A phenylalanine sits on a helix of our target, right beside a second one and close to a beta strand whose backbone is open for pairing. The target is a YokE-like PH domain-containing protein from Sebaldella, possibly just one domain of it, and the binder is a 122-residue nanobody.

Target sequence: MAKITMEVLEETLKKYNIENNYDNFIFGYKLSKLIGFADMQIFGIGKNSIILLPVTALGALENEKPEILKFFDEIEGFELKKGLLSHTLIISFLDGKKLKYKINKFVIPYPWHNESVKRLLDKE

Starting nanobody: EVQLQASGGGLVQAGGSLRLSCAASGSNSKFNSSAWYRQSPGKERELVAKSIDDETEYADSVKGRFTISNDAAKNTVDLQMNSLKPEDTAVYYCNANVDARSKGSYRIKRVWGQGTQVTVSS

Predicted structure:
Amino acid sequence: MAKITMEVLEETLKKYNIENNYDNFIFGYKLSKLIGFADMQIFGIGKNSIILLPVTALGALENEKPEILKFFDEIEGFELKKGLLSHTLIISFLDGKKLKYKINKFVIPYPWHNESVKRLLDKE
Amino acid sequence: EVQLQASGGGLVQAGGSLRLSCAASGSNSKFNSSAWYRQSPGKERELVAKSIDDETEYADSVKGRFTISNDAAKNTVDLQMNSLKPEDTAVYYCNANVDARSKGSYRIKRVWGQGTQVTVSS
């Protein structure tokens, strides 16, 4: 996989004039029902929004403006649930729609992911 | 479970002032962002003021008269309402994003408070 560092994430936000209000970044995926490839995303978790940075099949950030989901405008809530083999991220929208992603407990090339998952889940 | 409680409503004459407060119940609750909405009879609930990362936004009808603020000592989000007009008569609701935790999960959840009635007489 191509290496996506915190510096790359920060540069991407700066490129699109997005203020970095995100304390945690985690990598998630879900399986495609067609060919088994995952829909891969990096989620920046902030107090008031979630930023979505899509990742290509080759492991690079997609060259497009990241989507920002705001709590007052679009989402009702978000939850990261601890699981036995992997964790689950659930984003709940105001219209009742939900998105679910698998979150691995660790991702070797992404130390920021490992640190973020620990910070988010290690409080009782 | 986190709950929000709005208070400070009442009856006031036009030109007067009121201060509304919104407090979160629960031991670990912090306001990530907050807003005040209002609803008059027969109308849709409308945004009055919101505060996100210390940036504020106001409805045009209240700009210059209302101020949303954070009171760190009381752990509340307040709405100072000055120069009140009869048109401001409504039930006022606070809304906030709060952290909610259970064992094995972390969540941020949008929570509404109970309304508090504000009535402005001529």

That phenylalanine is Phe72, counting straight along each chain, as we also do for the nanobody. All three binder loops, CDR1, CDR2 and CDR3, reach it at the start. CDR3 also runs along the target's backbone from Glu76 to Lys82, while CDR1 and CDR2 meet the target's Asn48.

The structures here are all predictions, and every binding outcome is inferred from them, with nothing measured. A script picks each mutation and applies it to the current lead, which is initially the starting nanobody. Mutations always refer to binder residues.

We begin in CDR1 with S33A. Ser33 packs against the target's Phe72 and hydrogen bonds to Asn48 through both side chain and backbone. Predicted affinity is about the same, so the lead stays. Alanine keeps the packing and loses the bonds, while the binder's Lys50 gains contacts with the target's Phe72 and Asp73. Either the bonds are worth little or the new contacts make up for them.

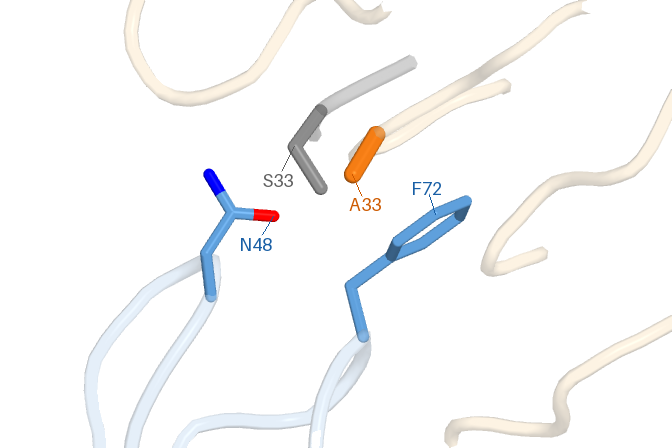
S33A near Asn48 and Phe72, with the old side chain in gray, the new one in orange and target residues in blue. The close-ups each come from a single predicted structure, whose polar contacts are dashed; only those that persist from model to model count as bonds in the text.

K103P changes a CDR3 lysine that has no steady contact with the target. It makes no real difference to predicted affinity. Proline makes no steady contact either, and the loop appears to tolerate its restricted backbone.

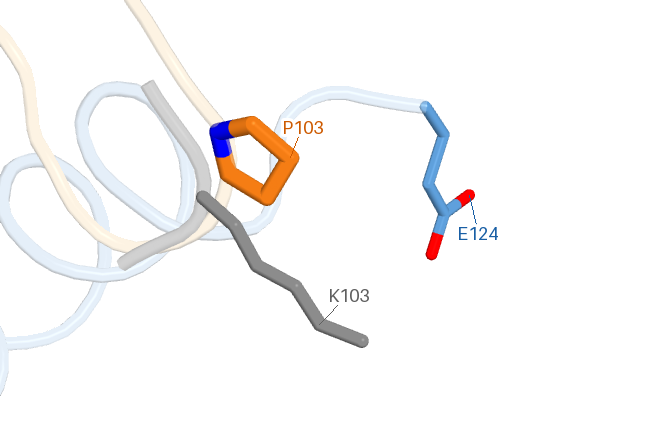
K103P, with the target's Glu124.

Ser34 in CDR1 only grazes the target's Phe72, and S34M gives it a longer, greasier side chain. Predicted affinity holds level. Methionine also just brushes the ring, suggesting that the extra bulk points away from the interface.

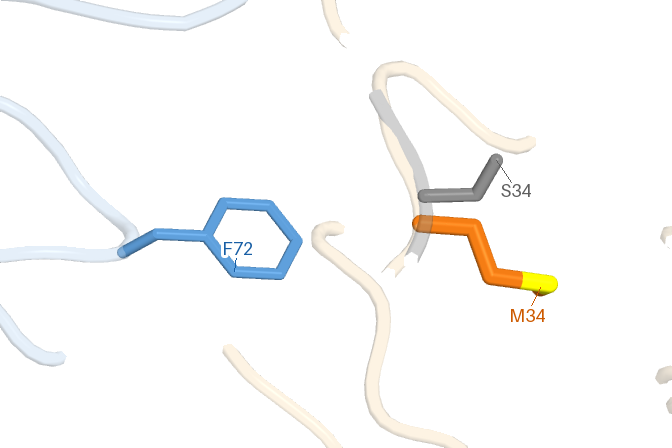
S34M beside the target's Phe72.

N32D puts a negative charge in CDR1, where Asn32 rests against the target's Lys47 and makes a backbone hydrogen bond to Asn48. Predicted affinity is essentially unchanged. Aspartate still touches Lys47 but forms no salt bridge with it. The backbone bond goes, and the binder's Lys50 pairs with the target's Asp73, to no net benefit.

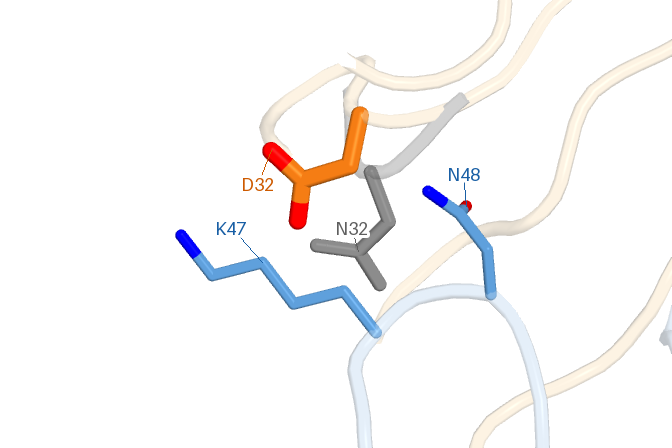
N32D with the target's Lys47 and Asn48.

S33Y places an aromatic ring at the serine that touches Phe72 and bonds to Asn48. This mutant has lower predicted affinity. Tyrosine packs on Phe72, but the bonds to Asn48 vanish, the binder's Ala35 leaves Phe72, and its Asn97 leaves Phe71. Since alanine gives up the same bonds without penalty, crowding is the likelier cause.

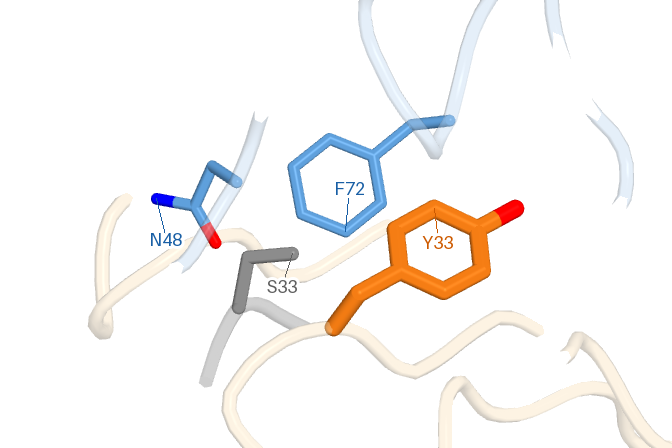
S33Y with the target's Asn48 and Phe72.

In CDR2, D53S swaps an aspartate that hydrogen bonds to the target's Asn48 for a smaller, neutral residue. Predicted affinity is higher, and this mutant becomes the current lead. Serine keeps the bond, and the binder's Lys50 settles against Phe72. That Lys50 contact also appears in S33A without a gain, so it is unlikely to be the whole story. Serine may offer the same bond without the cost of stripping water from a charge.

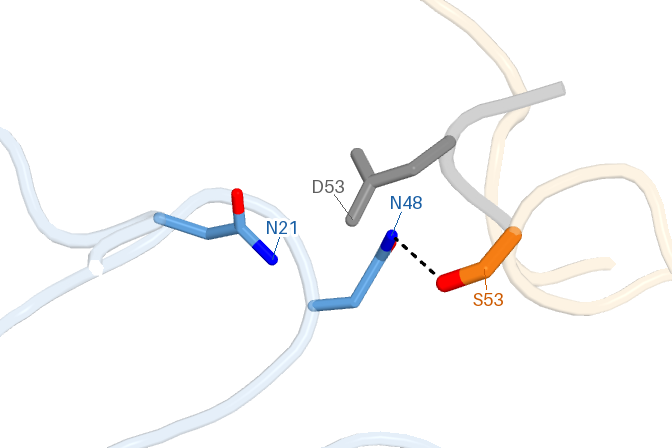
D53S near the target's Asn21 and Asn48.

R101F removes a CDR3 arginine that packs against the target's Lys123, positive charge next to positive charge. The result is lower predicted affinity. Phenylalanine still touches Lys123, but the binder's Ser105 loses its hydrogen bond to Glu79 and picks up a contact with Lys81. Any relief from repulsion seems to be outweighed, perhaps by a shift in the loop.

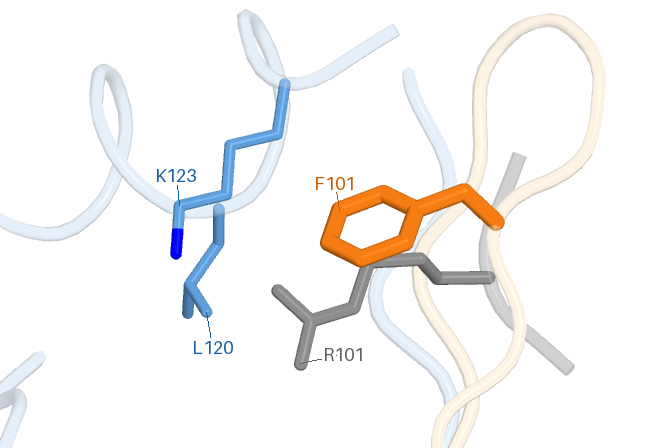
R101F with the target's Leu120 and Lys123.

N32L returns to CDR1, where Asn32 in the current lead only skims the target's Lys47 and Asn48. Predicted affinity comes out higher, and the lead is now N32L/D53S. Leucine itself hardly reaches Asn48, so direct contacts do not explain the gain. It may help CDR1 hold a favorable shape.

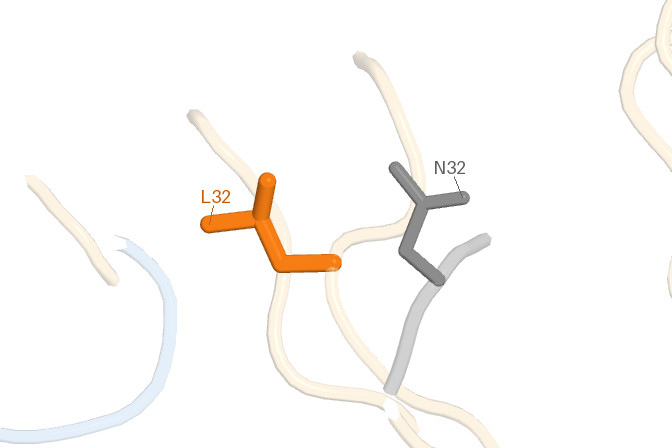
N32L, with the old binder laid onto the new pose and no target residue close enough to draw.

I108V trims one carbon from CDR3's Ile108, which packs on the target's Phe71 and pairs backbone to backbone with Phe78. Predicted affinity is much lower. Valine keeps both interactions and even packs on Phe78, but the binder's Arg110 loses its bond to the Phe71 backbone and its packing on Phe72. Isoleucine's extra reach may set the spacing that the neighboring arginine needs.

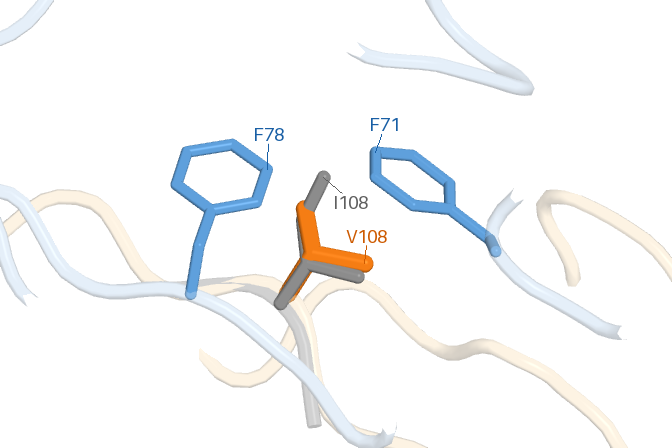
I108V against the target's Phe71 and Phe78.

Asn97 in CDR3 also packs on the target's Phe71, and N97Y enlarges it considerably. The mutant comes back with far lower predicted affinity. Tyrosine touches Phe71, Phe72 and Ile75 and bonds to the backbone of the latter two. Elsewhere, though, the binder's Ser53 loses its bond to Asn48 and Arg110 its bond to Phe71. The ring probably makes room for itself at the expense of the wider fit.

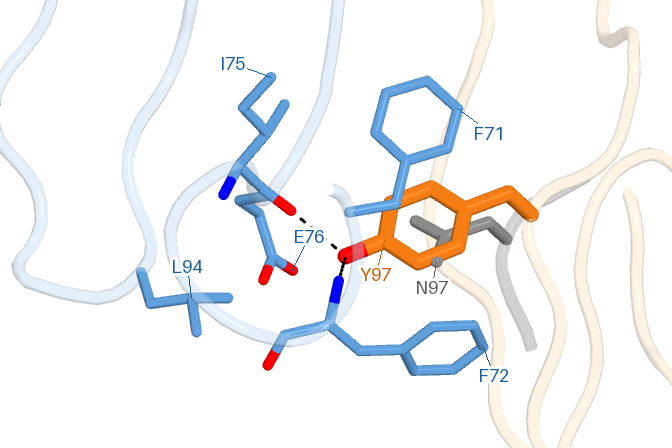
N97Y among the target's Phe71, Phe72, Ile75, Glu76 and Leu94.

K103P comes up again, now on the N32L/D53S lead, where Lys103 still has no lasting target contact. Predicted affinity hardly moves. Proline stays clear of the target too, consistent with a side chain that contributes little in either background.

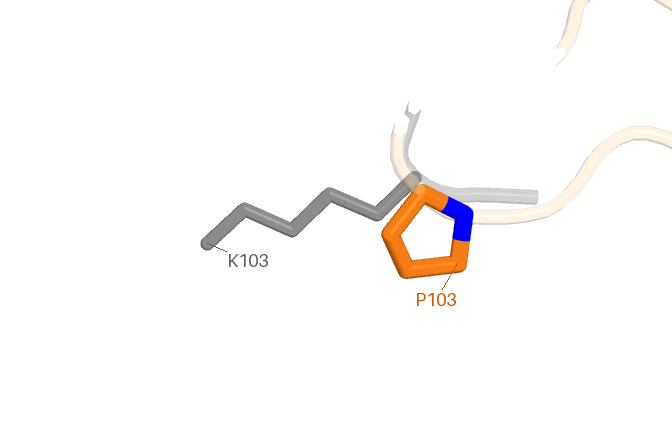
K103P, with no target residue near enough to draw.

Next door, G104A adds a methyl group to a glycine whose backbone hydrogen bonds to that of the target's Lys82. Predicted affinity stays about where it was. Alanine preserves the bond, with small rearrangements nearby, including the binder's Tyr106 slipping off Ile45. This position apparently works through its backbone and does not need glycine's flexibility.

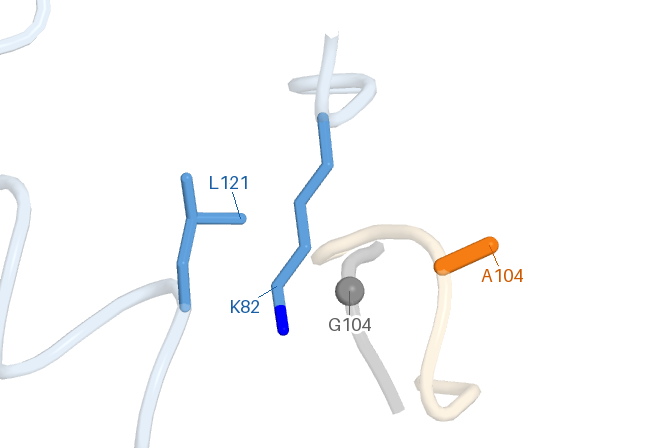
G104A with the target's Lys82 and Leu121.

Y106F removes the hydroxyl from CDR3's Tyr106, which packs on the target's Ile45, Phe78 and Leu120 and pairs with the Leu80 backbone. There is no appreciable change in predicted affinity. Phenylalanine retains all these contacts, so the ring probably does the work in this hydrophobic patch.

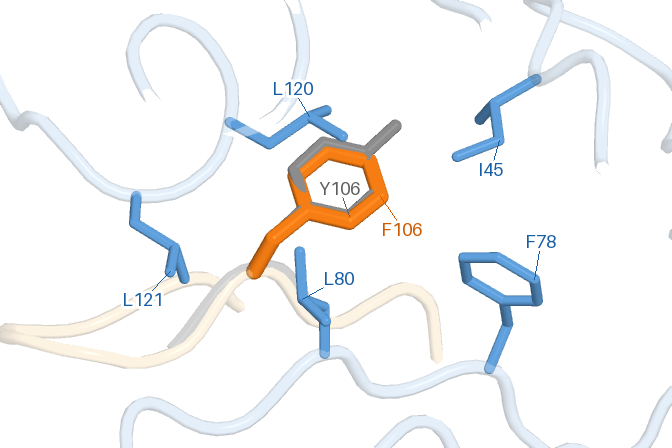
Y106F amid the target's Ile45, Phe78, Leu80, Leu120 and Leu121.

R101L tries an aliphatic residue in place of the arginine lying against the target's Lys123. Predicted affinity ends up far lower. Leucine makes no steady contact with the target, and the binder's Ser105 again moves against Lys81. Both hydrophobic replacements fare worse than arginine, which suggests that its reach or polar tip matters more than the nearby like charge. The contacts do not settle which.

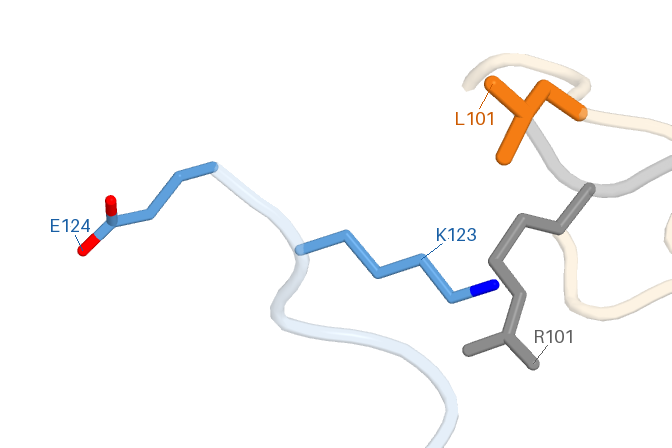
R101L near the target's Lys123 and Glu124.

K50Y offers the target's Phe72 an aromatic neighbor in place of the CDR2 lysine that packs on it. Predicted affinity drops sharply. Tyrosine finds no stable contact with the target at all. Lysine's flexible chain can probably lie along Phe72 in a way a rigid ring cannot, and its charge may suit the adjacent Asp73.

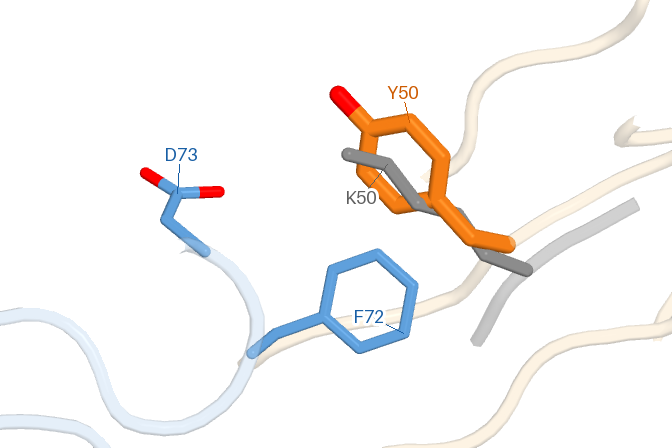
K50Y with the target's Phe72 and Asp73.

L32G strips the side chain from the CDR1 leucine that only brushes the target's Asn48. Predicted affinity is much lower than the current lead's. Glycine grazes Lys47 and Asn48, and the binder's Ser33 regains its bonds to Asn48, but Lys50 comes off Phe72 and Arg110 loses its bond to Phe71. With leucine ahead of asparagine, aspartate level with asparagine, and glycine well behind leucine, a bulky nonpolar side chain here plausibly steadies the loop.

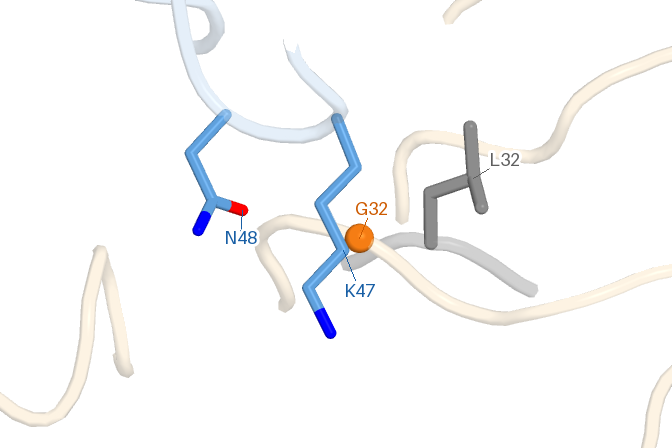
L32G near the target's Lys47 and Asn48.

I52M exchanges a branched side chain for a straight one in CDR2, where Ile52 packs on both Asn48 and Phe72 of the target. The swap gives lower predicted affinity. Methionine keeps Asn48 but loses Phe72, and the binder's Arg110 shifts off Leu94 and bonds to the Ile75 backbone. Isoleucine's compact shape seems better suited to touching both partners at once.

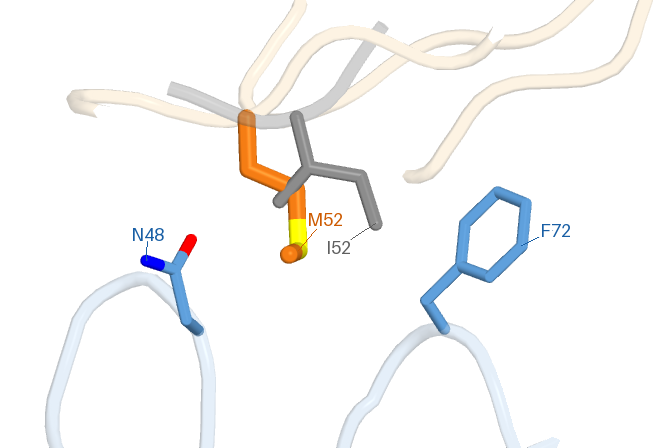
I52M with the target's Asn48 and Phe72.

R110W replaces a well-connected CDR3 residue. Arg110 hydrogen bonds to the backbone of the target's Phe71 and Phe72, packs on Phe72, Glu76 and Leu94, and pairs its own backbone with Glu76. Predicted affinity is far lower. The model cannot place this mutant on the target with confidence, so there are no new contacts to read. Tryptophan probably cannot match arginine's ability to reach in and donate hydrogen bonds to backbone carbonyls.

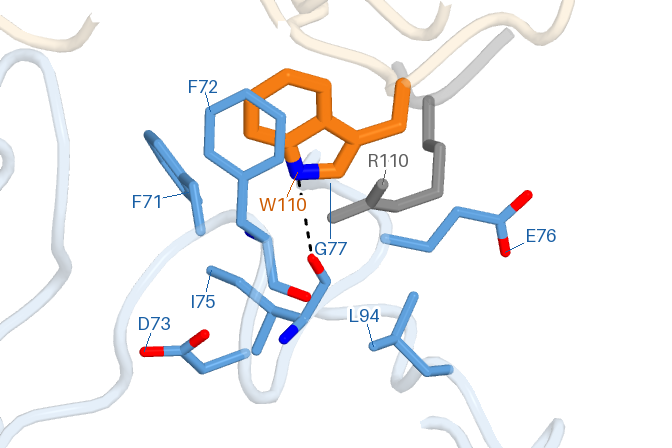
R110W with the target's Phe71, Phe72, Asp73, Ile75, Glu76, Gly77 and Leu94.

The best design overall is N32L/D53S. Its predicted affinity is much higher than the starting nanobody's, although the modelled interface is only moderately confident.

Final nanobody: EVQLQASGGGLVQAGGSLRLSCAASGSNSKFLSSAWYRQSPGKERELVAKSISDETEYADSVKGRFTISNDAAKNTVDLQMNSLKPEDTAVYYCNANVDARSKGSYRIKRVWGQGTQVTVSS

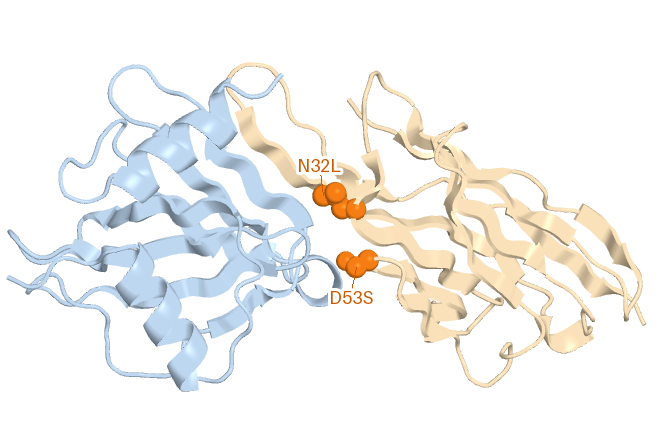
The final complex, with the target in pale blue, the binder in pale orange and the side chains that differ from the start as orange spheres.

For this target, the predictions favor a CDR3 that lies along the exposed strand, with binder positions 104, 106, 108 and 110 pairing with the backbone of the target's Lys82, Leu80, Phe78 and Glu76. Glycine or alanine serves at 104, and either tyrosine or phenylalanine covers the hydrophobic patch from 106. Isoleucine at 108 and arginine at 110 engage the helix carrying Phe71 and Phe72, and arginine is preferred at 101 despite the target's nearby Lys123.

Around Phe72, the models favor the flexible lysine at binder position 50, the branched isoleucine at 52, a small residue at 33 and the modest asparagine at 97. They prefer a neutral serine at 53 for bonding to the target's Asn48, and leucine at 32, possibly to shape CDR1. Positions 34 and 103 tolerate the changes tried.

The predictions argue against shrinking 32 or 108, straightening 52 to methionine, or putting a hydrophobic residue at 101. Above all, they discourage crowding the target's two helical phenylalanines with more rings: aromatic residues at 33, 50, 97 and 110 all lower predicted affinity.